# Side-chain recognition between a nanobody and a tropinone reductase homolog

The target was the tropinone reductase homolog At2g29370 from Arabidopsis thaliana.

Target sequence: MAKRGESLRDKPKWSLEGMTALVTGGSKGLGKAVVEELAMLGARVHTCARDETQLQESLREWQAKGLQVTTSVCDVSSRDQREKLMETVSSLFQGKLSILVPNVGIGVLKPTTECTAEEFSFIIATNLESTFHFSQLAHPLLKASGSGNIVLMSSVAGVVNLGNTSIYGATKGAMNQLARNLACEWASDNIRANSVCPWFITTPSTKDFLGDKDVKEKVESVTPLRRVGEANEVSSLVAFLCLPAASYITGQTICVDGGFTINGFSLP

Starting nanobody, numbered sequentially rather than by an antibody scheme: QLQLVESGGGLVQAGGSMRLSCAASRNVTFDYQGWHRQAPGKQRELVAKIIEGKTTYADSVKGRFTISRDNTKNTVYLQMNSLKVEDTAVYYCAAFSFIEQETYWGQGTQVTVSS

All structures and binding outcomes described here were computed, not measured.

## CDR1 and the hydrophobic stretch of CDR3

Compared with the starting nanobody, the design carrying T29M in CDR1 showed essentially no change in predicted affinity. The binder's Thr29 had only grazed Leu109 and Lys110 in a target loop, whereas the longer methionine rested against both. The closer fit brought no evident benefit, and threonine was kept.

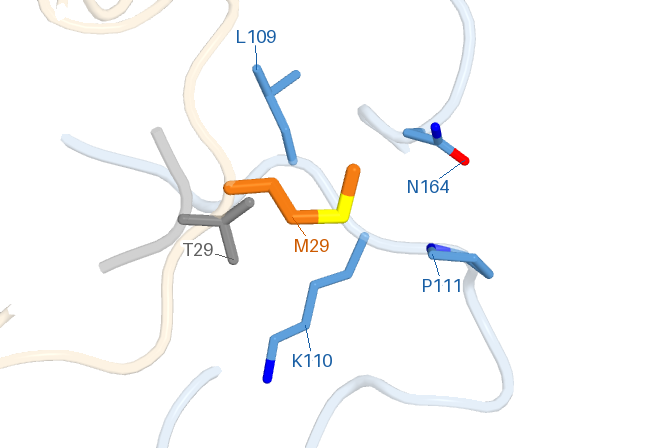
T29M is shown near target Leu109, Lys110, Pro111 and Asn164, with the old side chain gray, the new one orange and the target's residues blue. Only one of the repeated predictions is pictured each time, with dashes for its possible hydrogen bonds; only those that persist from model to model count as bonds in the text.

After F98D in CDR3, the binder was predicted to lose affinity relative to the starting design. Phe98 had lain against the target's Phe200, and an aspartate would probably be a poor partner for that nonpolar ring. The mutant could not be placed reliably on the target, so this reading rested on the old contact alone. Phe98 stayed.

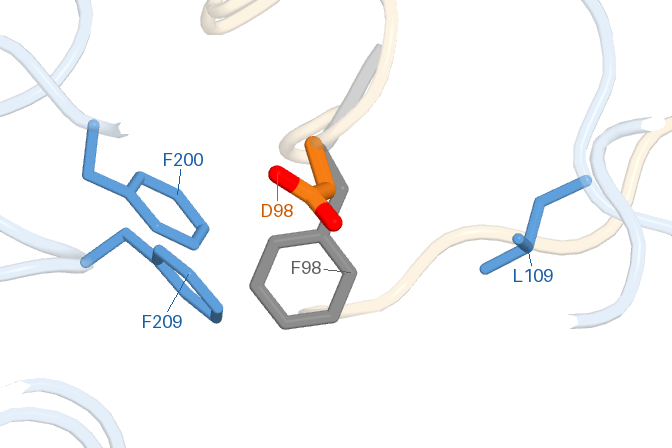
F98D is shown with target Leu109, Phe200 and Phe209.

What T29S produced was practically unaltered binding in the model. The small serine touched the target's Leu109 and formed a hydrogen bond to its backbone. As with methionine, added contact made little difference, suggesting that position 29 was a tolerant site. The mutation was not carried forward.

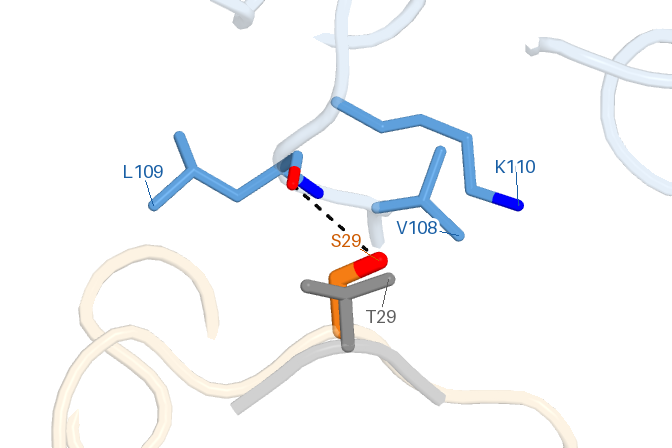
T29S is shown beside target Val108, Leu109 and Lys110.

Against the starting design, the binder with F96I in CDR3 showed a loss of predicted affinity. The ring of Phe96 had spanned the target's Phe200 and the helical residues Thr206 and Phe209. A shorter, branched isoleucine might cover that surface less well, although no dependable model of the mutant complex was available to show it. Phenylalanine was retained.

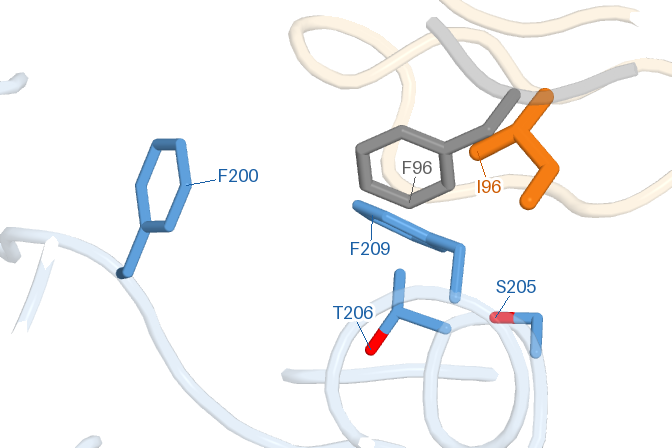
F96I is shown among target Phe200, Ser205, Thr206 and Phe209.

After I99L, also in CDR3, computed affinity stayed about level with that of the starting design. Ile99 had nestled among the target's Gly107, Val108, Leu109, Thr165 and Tyr168. Leucine kept these neighbours except Leu109, and its backbone formed a hydrogen bond to Tyr168.

Elsewhere, the binder's Thr29 settled against target Leu109 and its Phe98 reached target Leu162 and Trp199, while its Gln101 parted from target Phe200. The site appeared to accommodate either aliphatic isomer, and Ile99 remained.

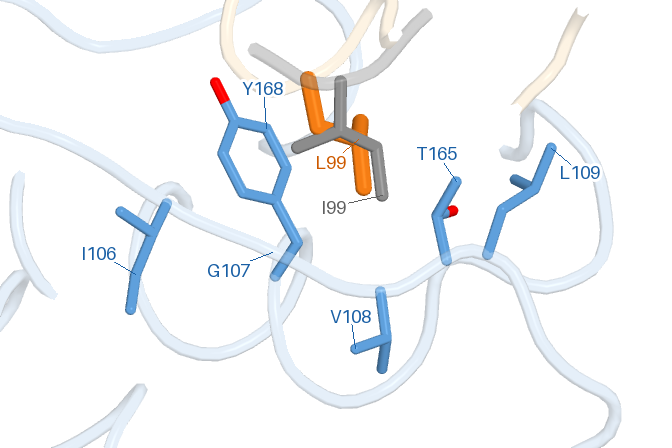
I99L is shown with target Gly107, Val108, Leu109, Thr165 and Tyr168.

The CDR1 mutation F30Y produced much tighter predicted binding. Phe30 had made no lasting contact with the target. Tyrosine lay along the target's Leu109, Lys110 and Pro111 and reached the helical Glu114, with which it formed a hydrogen bond. Since the two side chains differ only by a hydroxyl, that group plausibly anchored the ring against the loop by donating to the carboxylate. This became the best design so far.

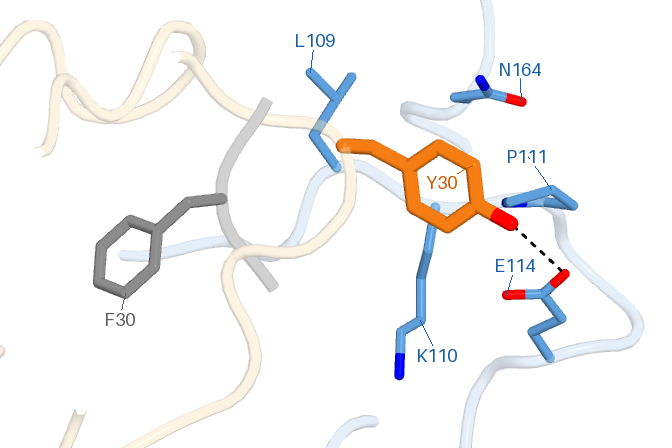
F30Y is shown near target Leu109, Lys110, Pro111 and Glu114, with the old binder laid onto the new pose.

In comparison with that design, the binder carrying Y30V had lower predicted affinity. Valine held none of the tyrosine's contacts, and the target's Leu109 lost the binder's Phe98 while gaining its Thr29. With phenylalanine and valine both failing to engage, hydrophobicity alone seemed insufficient here. Tyr30, which offered both reach and a hydrogen-bond donor, was kept.

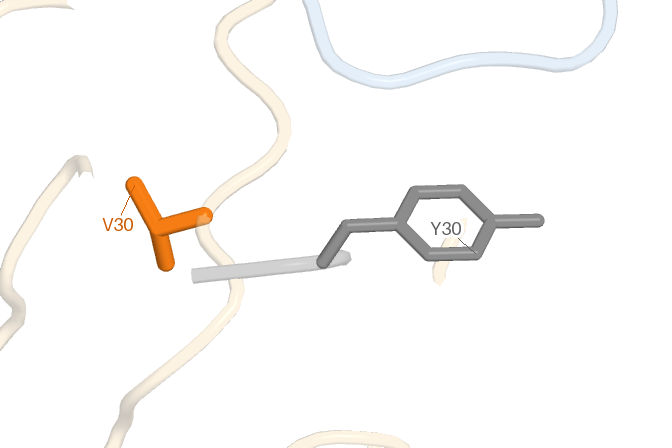
Y30V is shown with the old binder laid onto the new pose and no target residue close enough to be drawn.

## CDR3 against the loops around target Gly107 and Ser205

After I99Y, the binder showed a large loss of computed affinity relative to the best design so far. Tyrosine touched the same target residues as isoleucine, while the binder's Gln101 exchanged a hydrogen bond to the backbone of target Ile201 for one from its own backbone to target Ser205. These changes hardly explained so large a loss. The bulky, polar-tipped ring may have been ill suited to a snug site, and it was not adopted.

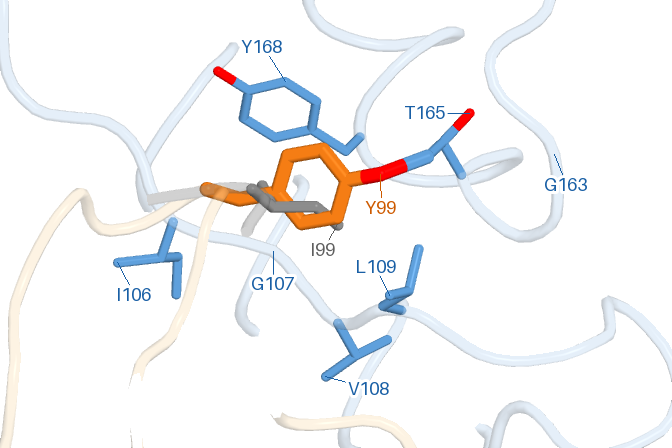
I99Y is shown among target Gly107, Val108, Leu109, Thr165 and Tyr168.

What T103S produced, farther along CDR3, was tighter modelled binding. Serine preserved the threonine's hydrogen bond to the backbone of target Ser205, lost a separate bond between their backbones, and came against target Phe209. The binder's Glu100 also gained a hydrogen bond to the backbone of target Gly107, although its Ile99 drew away from target Leu109. Removing a methyl group may have let CDR3 settle more comfortably. The binder with Tyr30 and Ser103 became the best design so far.

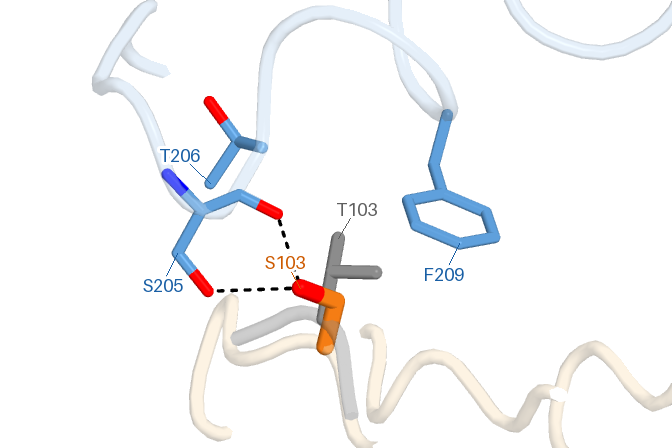
T103S is shown beside target Ser205, Thr206 and Phe209.

Set against this new best, the design carrying I99V showed no appreciable change in predicted affinity. Valine stayed with the target's Gly107 and Tyr168, gave up Val108 and Thr165, and picked up Leu109, while its backbone bonded to Tyr168. As with leucine, a compact aliphatic group seemed to matter more than its exact shape. Ile99 was left in place.

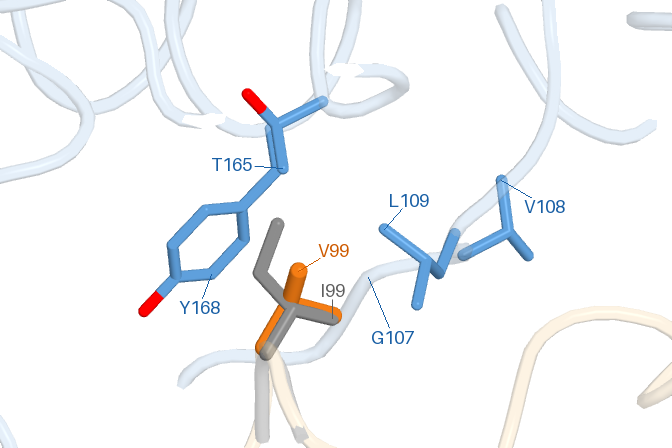
I99V is shown with target Gly107, Val108, Leu109, Thr165 and Tyr168.

After E100R, predicted affinity fell far below that of the best design so far. Glu100 had leaned on the target's Ile106 and bonded to the backbone of Gly107. Arginine merely brushed Ile106 and made no such bond, and the binder's Phe98 lost contact with target Leu109. A long, positive hydrogen-bond donor was probably a poor substitute for a carboxylate able to accept from a backbone amide. Glutamate stayed.

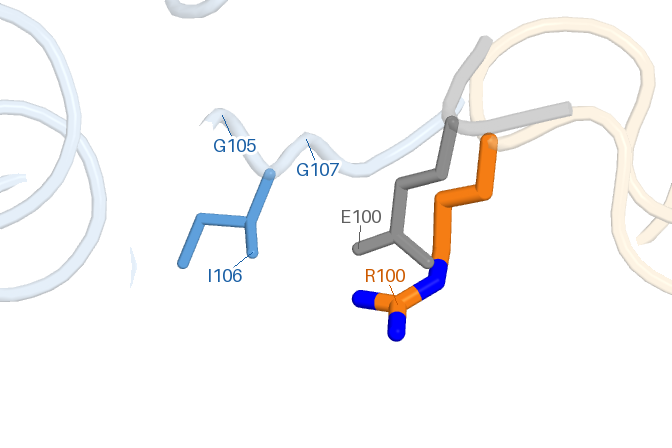
E100R is shown beside target Gly105, Ile106 and Gly107.

## The surfaces around target Phe209 and Gly107

The CDR1 mutation Y32L produced weaker binding in the prediction. In the best design so far, Tyr32 touched both Phe209 and Asp212 of the target, but leucine reached only Phe209. Packing was also lost between binder Asp31 and target Leu109, and between binder Lys49 and target Asp212. Tyrosine, which was retained, appeared better able to bridge a nonpolar patch and its polar border.

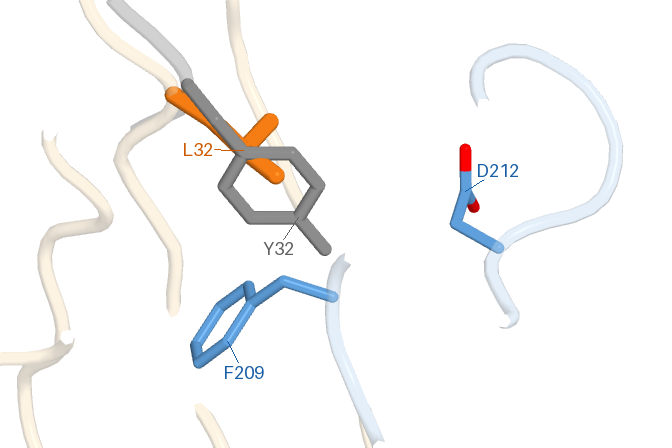
Y32L is shown with target Phe209 and Asp212.

Relative to the best design so far, the binder carrying F96L showed a drop in computed affinity. Phe96 by now contacted the target's Thr206, Phe209 and Leu210, and leucine fell short of Leu210. The binder's Ile99 regained target Leu109, but its Glu100 lost the hydrogen bond to target Gly107. Together with F96I, this suggested that the helical surface called for a broad aromatic ring, and Phe96 was kept.

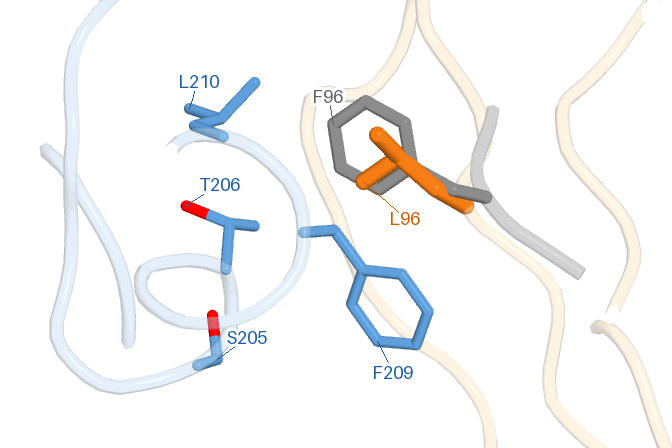
F96L is shown among target Ser205, Thr206, Phe209 and Leu210.

After I99Q, the binder was expected to have much less affinity than the best design so far. Glutamine still touched the target's Gly107, Thr165 and Tyr168, replaced packing against Val108 with a hydrogen bond to that residue's backbone, and bonded through its own backbone to Tyr168. The neighbouring binder residue Glu100 lost its bond to target Gly107. The new hydrogen bonds probably failed to repay the cost of taking an amide out of water, and the mutation was dropped.

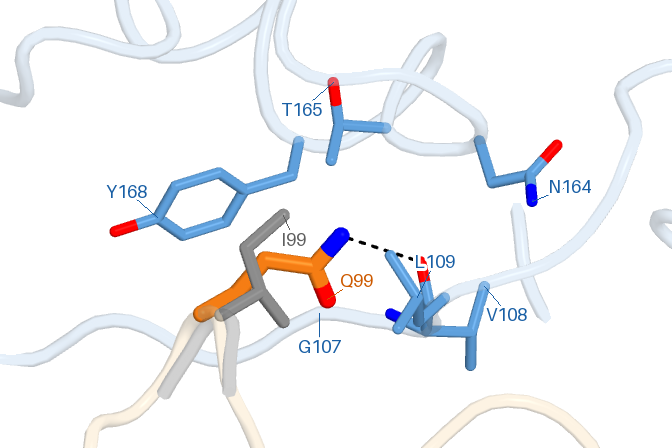
I99Q is shown with target Gly107, Val108, Thr165 and Tyr168.

What E100Y produced was far weaker predicted binding. Tyrosine maintained the contact with target Ile106 and the hydrogen bond to the Gly107 backbone, and it also reached Gly105. Farther away, binder Ser103 gained a bond between its backbone and that of target Ser205, but the binder's Asp31, Ala94 and Phe96 separated from target Leu109, Phe209 and Leu210, respectively.

Arginine and tyrosine both added bulk and removed the negative charge, and either change could have been responsible. A bond to target Gly107 was apparently not enough by itself, and Glu100 remained.

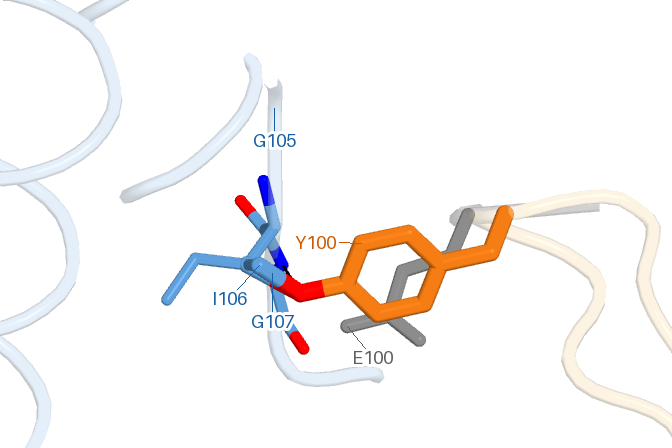
E100Y is shown beside target Gly105, Ile106 and Gly107.

## CDR2 and the region around target Asp214

Compared with the best design so far, the binder carrying K49Y in CDR2 lost predicted affinity. Lys49 had rested against the target's Asp212 and formed salt bridges with it and Asp214. Tyrosine offered only a hydrogen bond to Asp212. A neutral hydroxyl seemingly could not replace a positive charge at this acidic patch, so lysine was retained.

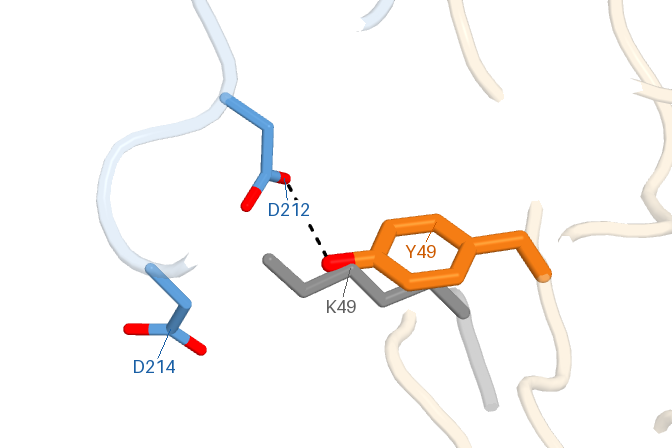
K49Y is shown with target Asp212 and Asp214.

After I51W, also in CDR2, the binder showed a gain in predicted affinity over the best design so far. Ile51 had scarcely reached the target's Val215, whereas tryptophan lay across Asp214, Val215 and Lys218 of that helix. The binder's Tyr32 also acquired a hydrogen bond to target Asp212. The broad indole probably filled space that isoleucine had left open, outweighing a lost contact between binder Phe98 and target Leu109. The mutation was carried forward.

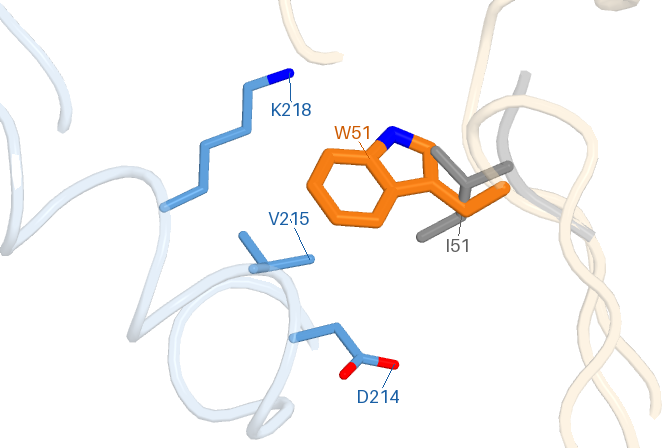
I51W is shown against target Asp214, Val215 and Lys218.

## The interface as a whole

The best design overall combined F30Y, I51W and T103S. Its predicted binding was far better than that of the starting nanobody, and its interface was modelled with confidence.

Final sequence: QLQLVESGGGLVQAGGSMRLSCAASRNVTYDYQGWHRQAPGKQRELVAKIWEGKTTYADSVKGRFTISRDNTKNTVYLQMNSLKVEDTAVYYCAAFSFIEQESYWGQGTQVTVSS

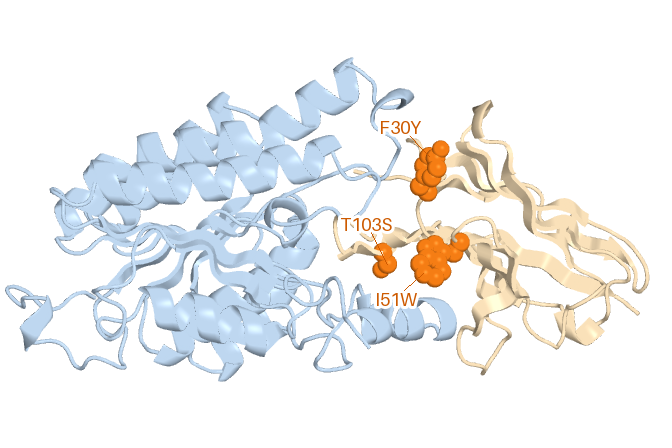
The whole final complex is shown with the target pale blue, the binder pale orange and the side chains that differ from the start as orange spheres.

In CDR3, the predictions favored nonpolar side chains matched in shape to their sites. Phe96 covered the target's Thr206, Phe209 and Leu210, and Phe98 met its Phe200 and Val215. Position 99, between the target's Gly107 loop and Tyr168, accepted isoleucine, leucine or valine about equally. Beside these, the predictions favored glutamate at 100 and a small serine at 103, each bonded to the target's backbone. The binder's Gln101 bonded to the backbone of target Trp199 and Ile201, and its Glu102 and Glu52 paired with target Lys28 and Lys218, respectively, but these positions were never varied.

In CDR1 and CDR2, the predictions favored aromatic reach and complementary polarity: tyrosine at 30 for the target's Glu114 and adjoining loop, tyrosine at 32 for its Phe209 and Asp212, lysine at 49 for its Asp212 and Asp214, and tryptophan at 51 for the helix around its Val215. Position 29 was indifferent to the changes tried. The predictions disfavored trading the rings at 30, 32 or 96 for smaller aliphatic groups, placing an acid at 98, or removing the charge at 49. They weighed most heavily against a bulky or polar residue at 99 and a larger, non-acidic one at 100.